# A nanobody against Methanospirillum lacunae cytidine deaminase

The starting design is a nanobody that rests its CDR2 and CDR3 loops against several strands of cytidine deaminase from Methanospirillum lacunae. All structures and binding effects described here come from computation rather than experiment.

Target: MPDQVSIEAQNNSYCPYSHFKVGAALLTANGAVFTGANVENVIYGSSVTAAEVAVYKAVSEGEQTFSAIAVMSSGGDFAYPCGSDRQKISEFGLDTRVVVSNGSEMKVTTIRDLLPNSFGPTDLA

Starting nanobody: QVQLQESGGGTVQPGGSLKLSCSAAPETFSSFQTIGWFRQAPGQEREFVAGILWGFGLTYYADSVKGRFTISRDNAMNAVYLQMNSVKAEDTAVYYCAARKDIGDPGDKGGYDYWGQGTQVTVSS

This is the structural model for those sequences.
């Protein structure tokens, strides 16, 4: 897979209101990579994040087991997934790695570490 | 049991180019999710140069080599490369290839389980 995946995904961002480009790449257990970029709406509750797009693409193509998600933004700071995105990713497992980069540095964590004491599918059993 | 072997070292003039290679046996590089190049000059600690997250193809570089060095992979040849362009005297070092099975911070030298023997690069006029 090319080294441009997250960075190039953010170039397809639709962010006329915040001007904050975000790209995401989701790596599944099968080795497939699904990309996303944020799509803003004038009504912010209708906006979708880069991570949401990547997850929805993967699931809509039948991929439900994730290895990692990488997120990069144009702001130069680390762009961790928001709490809503953390919950959406956690639906498919807490051990999914989260890679955040500012172009110079990288940090790796897990959804488990970002969502301590989270509510998940096993809580409904 | 995994053996990493670097090659391609040698003497190069300032401003010149050199391409280093790393091979793995008996496993192929597809068994590893994080591969990095490190270097060590005499009397210095081993320092990060470049890394690649195999599944994503995402690459990371130390600030001192950005724009001059390129890490790449070749699955067919079972190799990881470091293309060194516009070399400087401070690039003189023994260069090491390293790998780990999981996704992790390529710059975290303590996270790597497998290291090569190293190849000497000398930049001199």
């Amino acid at each position: 897979m090319p080294d441009q995946v997250s960075i190039e995904a953010q170039n397809n961002s639709y962010c006329p209101y915040s001007h904050f480009k975000v790209g995401a790449a989701l790596l599944t257990a099968n080795g497939a990579v699904f990309t996303g970029a944020n799509v803003e709406n004038v009504i912010y509750g209708s906006s979708v994040t880069a991570a949401e797009v990547a997850v929805y693409k993967a699931v809509s193509e039948g991929e439900q087991t994730f290895s990692a998600i990488a997120v990069m933004s144009s702001g130069g700071d680390f762009a961790y997934p928001c709490g809503s995105d953390r919950q959406k990713i956690s639906e498919f497992g807490l051990d999914t790695r989260v890679v955040v980069s500012n172009g110079s540095e990288m940090k790796v964590t897990t959804i488990r570490d970002l969502l301590p004491n989270s509510f998940g599918p096993t809580d409904l059993a | 049991q995994v053996q990493l072997q670097e090659s391609g070292g040698g003497t190069v003039q300032p401003g010149g180019s050199l391409k280093l290679s790393c091979s793995a046996a008996p496993e192929t590089f597809s068994s590893f999710q994080t591969i990095g190049w490190f270097r060590q000059a005499p009397g210095q600690e081993r320092e990060f140069v470049a890394g690649i997250l195999w599944g994503f193809g995402l690459t990371y570089y130390a600030d001192s080599v950005k724009g001059r060095f390129t890490i790449s992979r070749d699955n067919a040849m079972n190799a990881v490369y470091l293309q060194m362009n516009s070399v400087k005297a401070e690039d003189t070092a023994v260069y090491y290839c390293a790998a780990r099975k999981d996704i992790g911070d390529p710059g975290d030298k303590g996270g790597y389980d497998y290291w090569g023997q190293g190849t000497q690069v000398t930049v001199s006029s």

Numbering is sequential along each chain, not by an antibody scheme. In CDR2, F56 lies against target A25, L27, A68, I69 and A70, L53 against V99 and M106, and Y60 against M106. From CDR3, D102 forms a salt bridge with target R97, I103 packs against that arginine, and D105 and P106 meet M106. Framework K66 hydrogen-bonds to target S104 and the G103 backbone.

Each mutant is made from the best design so far and compared with it.

## The loop glycines and their neighbours

What happens with G104R in CDR3?

Result: The mutation is predicted to be tolerated, with no real gain, and is not kept. The glycine only grazes target M106 and V108, and the arginine only grazes V108, so its length and charge find no evident partner.

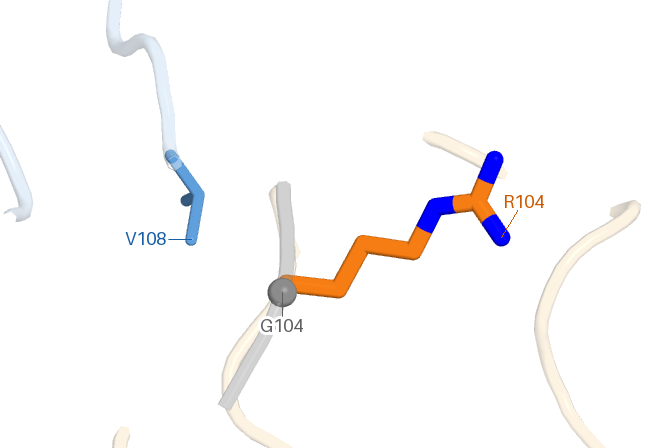
G104R beside target V108, with the old side chain gray, the new one orange and target residues blue. Dashes in these pictures mark polar contacts in a single prediction; a bond that most other predictions lack is treated as absent in the text.

How does G55A in CDR2 fare?

Result: Predicted affinity increases, and this becomes the best design so far. The glycine brushes target L27 and V33, whereas alanine packs against L27. Binder Q33 and I103 also gain contact with L27, suggesting that the added methyl group helps the loops settle around this hydrophobic side chain.

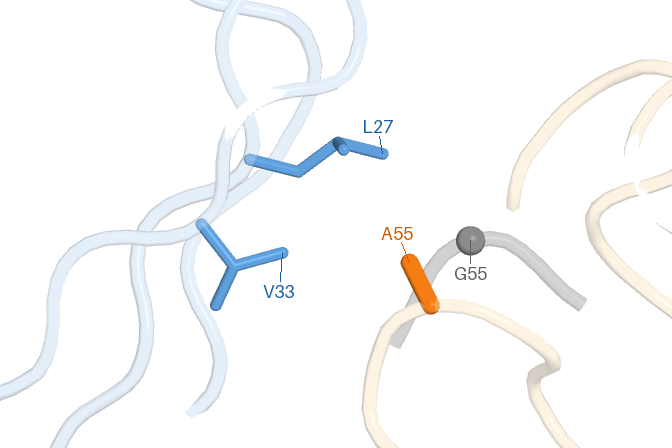
G55A with target L27 and V33.

What does I103V/G104T do in CDR3?

Result: The pair scores level with the best design so far and is set aside. The shorter valine loses isoleucine's contact with target L27, but keeps the packing against A68 and a backbone hydrogen bond to R97. Threonine, like the glycine it replaces, only skims R97 and V108.

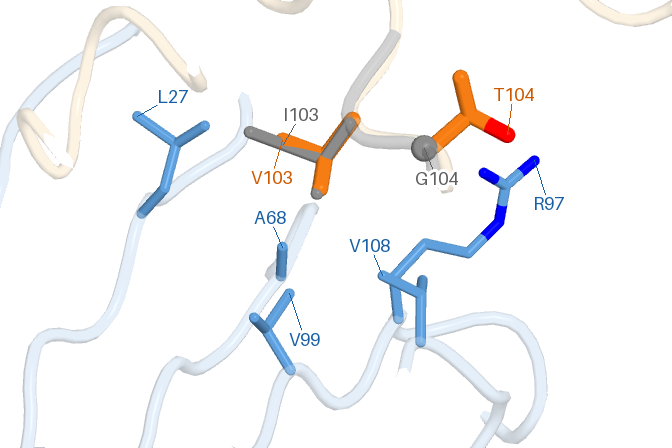
I103V/G104T with target L27, A68, R97, V99 and V108.

## CDR2 and the target's strands

What is the effect of F56Y?

Result: The predicted effect is strongly negative, so F56 stays. Phenylalanine covers target A25, L27, A68, I69 and A70, and its backbone hydrogen-bonds to that of V5. The tyrosine mutant cannot be placed reliably on the target. Plausibly, this nonpolar patch offers neither room nor a partner for a hydroxyl.

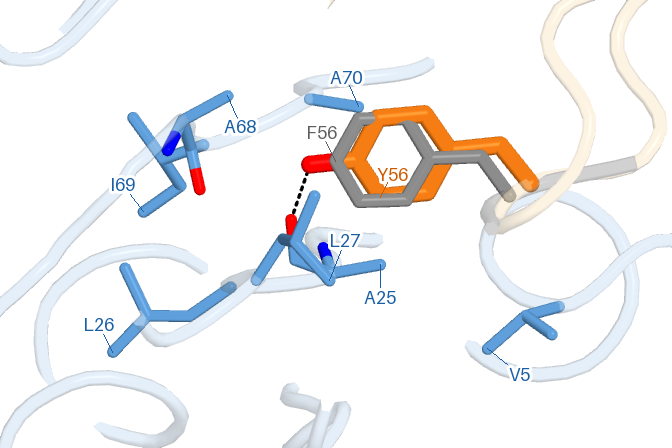
F56Y with target V5, A25, L26, L27, A68, I69 and A70.

How does T59N compare?

Result: Predicted affinity is essentially unchanged, and threonine is retained. It lies just within reach of target Q4 and M106, while asparagine makes no consistent contact. This position appears to contribute little.

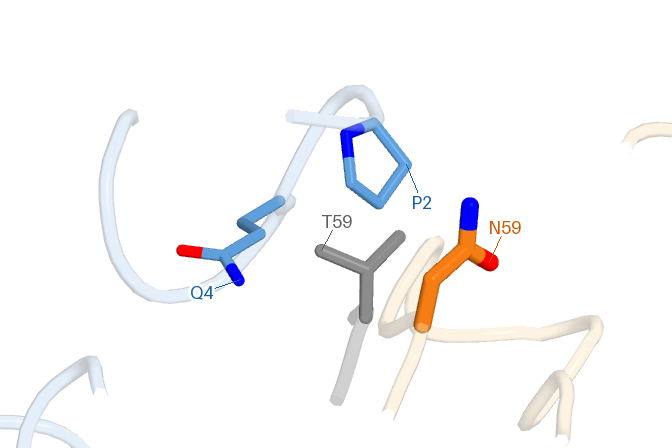
T59N with target P2 and Q4.

What follows from F56I?

Result: It is predicted to weaken binding and is dropped. Of the ring's contacts, isoleucine keeps only target A70, and the backbone bond to V5 disappears. Binder Q33 also leaves L27, and binder R100 moves away from the like-charged R97. A shorter, branched side chain seems unable to cover the patch.

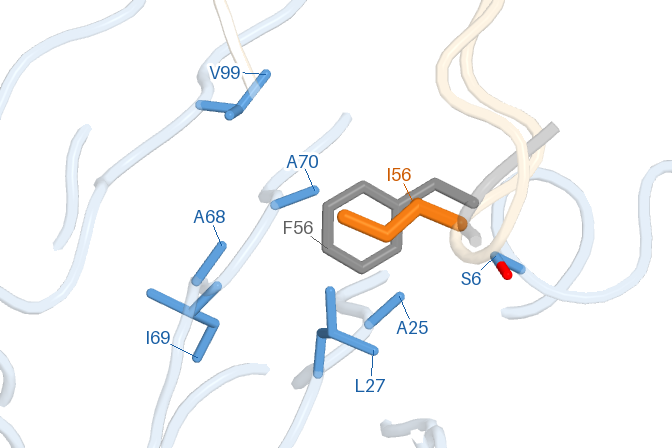
F56I with target S6, A25, L27, A68, I69, A70 and V99.

What about F56Q?

Result: This mutant scores far below the best design so far and is discarded. No dependable bound arrangement emerges. A flexible, polar amide is probably a poor substitute for a flat ring among the target's alanines and L27.

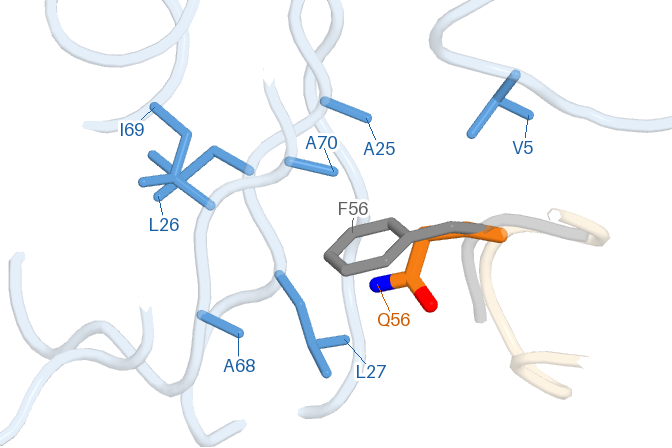
F56Q laid onto the earlier design's pose, with target V5, A25, L26, L27, A68, I69 and A70.

What does L53G do?

Result: The mutation is predicted to be severely damaging, and leucine stays. L53 packs against target V99 and M106, whereas the glycine mutant's position on the target is uncertain. Losing the side chain would remove that hydrophobic contact and may also loosen CDR2.

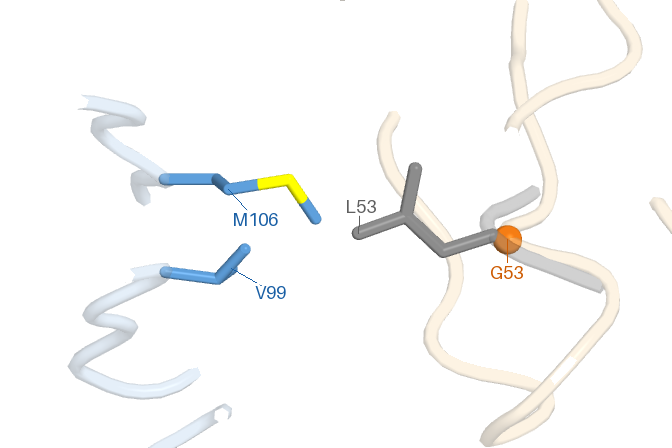
L53G laid onto the earlier design's pose, with target V99 and M106.

How does G57S fare?

Result: The predicted effect is neutral, so it is not carried forward. Glycine lightly touches target D3 and Q4, and serine makes a hydrogen bond to the D3 backbone. A bond to this loop may be worth little more than the bonds to water it replaces.

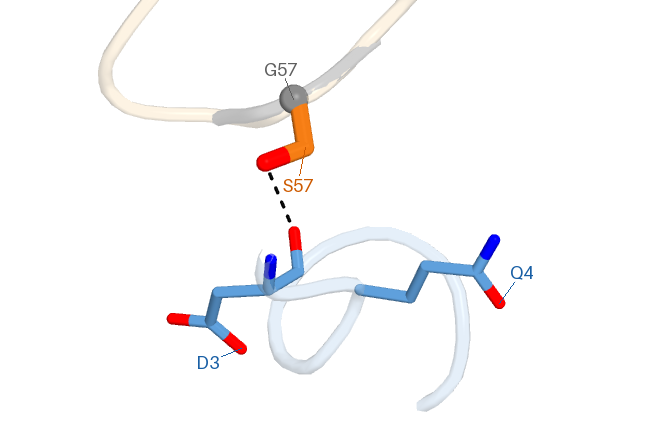
G57S with target D3 and Q4.

What happens with F56L?

Result: Predicted affinity decreases sharply, and F56 is kept. Leucine holds only target A25, losing the other packing and the backbone bond to V5, while binder Q33 loses L27. Together with the other substitutions here, this suggests that the site needs phenylalanine's shape as well as its nonpolar character.

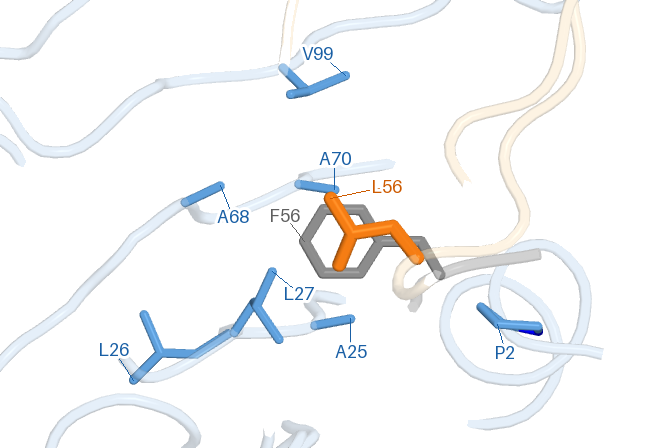
F56L with target P2, A25, L26, L27, A68, A70 and V99.

## Around target M106, V108 and L27

What is the effect of Y60L in CDR2?

Result: It is predicted to be advantageous and joins G55A in the best design so far. Tyrosine and leucine both pack against target E105 and M106, so the contacts do not explain the gain.

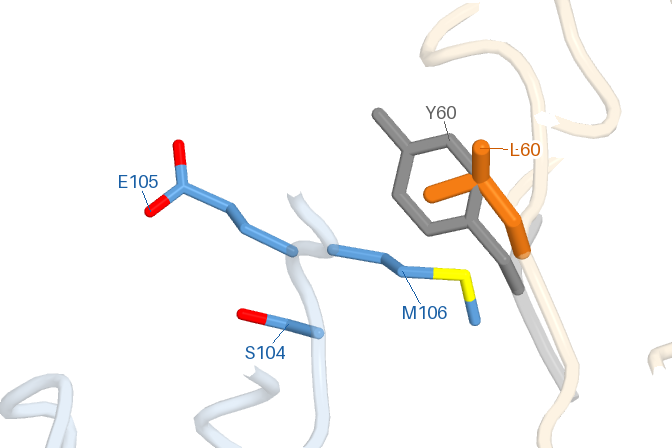
Y60L with target S104, E105 and M106.

How does I103V/D105F in CDR3 compare?

Result: The pair is predicted to strengthen binding, and both mutations are carried forward. Valine again gives up target L27 while keeping A68 and the backbone bond to R97. Phenylalanine packs against target V108, as aspartate did, but a nonpolar ring may suit that valine better than a charged group. Neither mutation is tested alone, so the gain belongs to the pair.

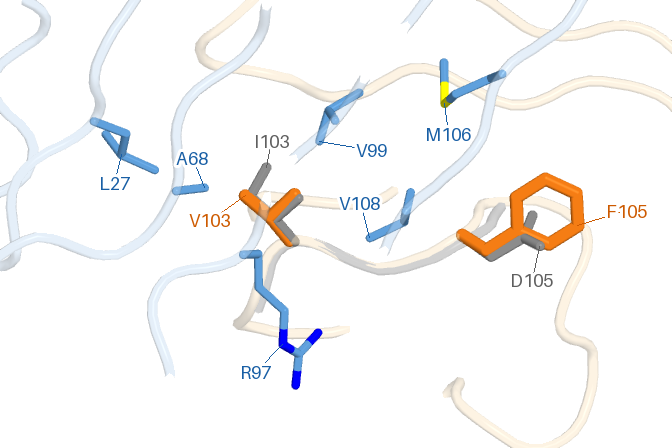
I103V/D105F with target L27, A68, R97, V99, M106 and V108.

What follows from F105Y?

Result: The mutant scores about the same as the best design so far, which keeps F105. Either ring packs against target V108. Unlike binder position 56, this one appears to accommodate a hydroxyl.

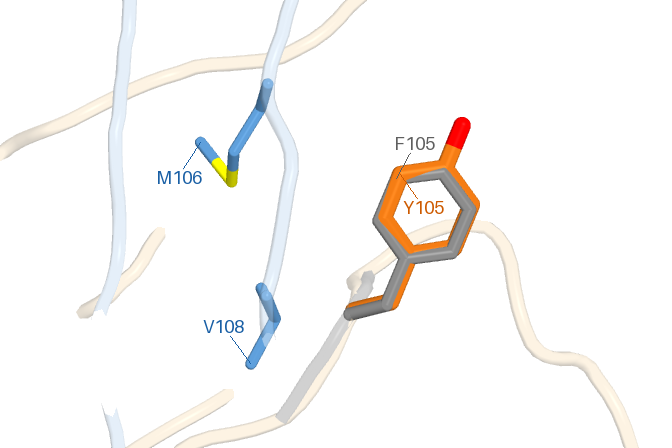
F105Y with target M106 and V108.

What does Q33I do in CDR1?

Result: It is predicted to weaken binding greatly and is not kept. Binder Q33 packs against target L27, and with isoleucine no trustworthy pose is found. The contacts leave the cause open, though a side chain branched near the backbone might disturb the neighbouring loops.

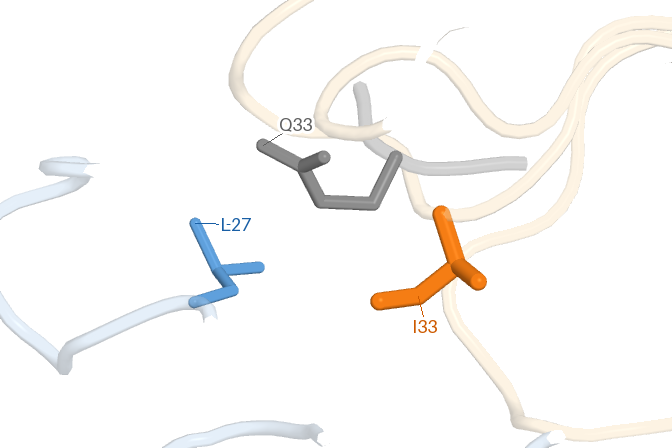
Q33I with target L27.

How does L60E in CDR2 fare?

Result: The change is predicted to be tolerated without benefit, so L60 stays. Glutamate loses the packing against target E105, keeps M106 and adds a hydrogen bond to the M106 backbone. Binder F105 also gains contact with M106. These gains may offset the lost packing and the cost of a negative charge near target E105.

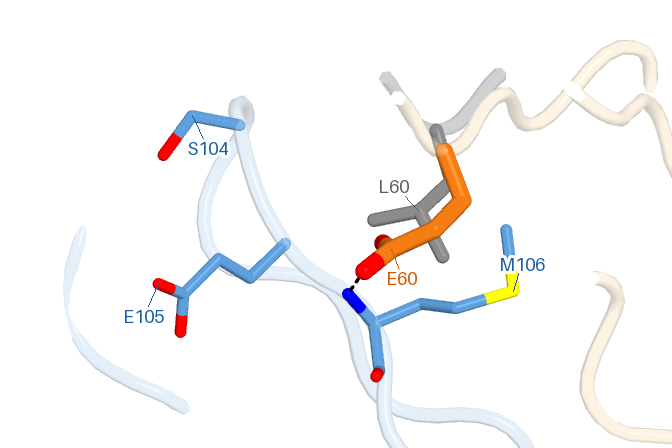
L60E with target S104, E105 and M106.

## The overall best design

The best design carries G55A/Y60L/I103V/D105F. Its predicted binding is far better than that of the start, and its interface is modelled with moderate confidence.

Final nanobody: QVQLQESGGGTVQPGGSLKLSCSAAPETFSSFQTIGWFRQAPGQEREFVAGILWAFGLTLYADSVKGRFTISRDNAMNAVYLQMNSVKAEDTAVYYCAARKDVGFPGDKGGYDYWGQGTQVTVSS

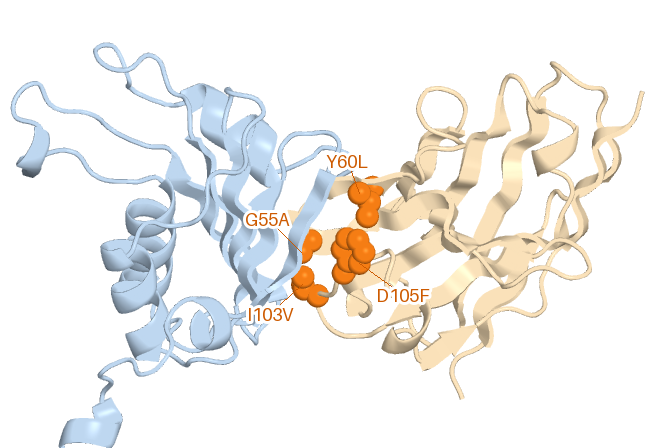
The final complex, with the target pale blue, the binder pale orange and side chains that differ from the start as orange spheres.

## What this target wants

The predictions favor a binder that covers the nonpolar surface of the target's strands. At its centre is phenylalanine at binder position 56, lying across target A25, L27, A68, I69 and A70 with a backbone bond to V5. Around it, they favor leucine at 53 against target V99 and M106, and alanine at 55 and glutamine at 33 against L27.

Near target M106, leucine at binder position 60 is preferred to tyrosine, and glutamate does about as well as leucine. In CDR3, the favored combination is valine at 103 against target A68 with phenylalanine or tyrosine at 105 against V108. The salt bridge from binder D102 to target R97 is present in both the starting and final designs, but its value is untested.

The predictions argue against replacing F56, even with tyrosine or leucine, against stripping the side chain from L53, and against isoleucine at 33. The polar or charged substitutions tried at binder positions 57, 59 and 104 bring no predicted gain.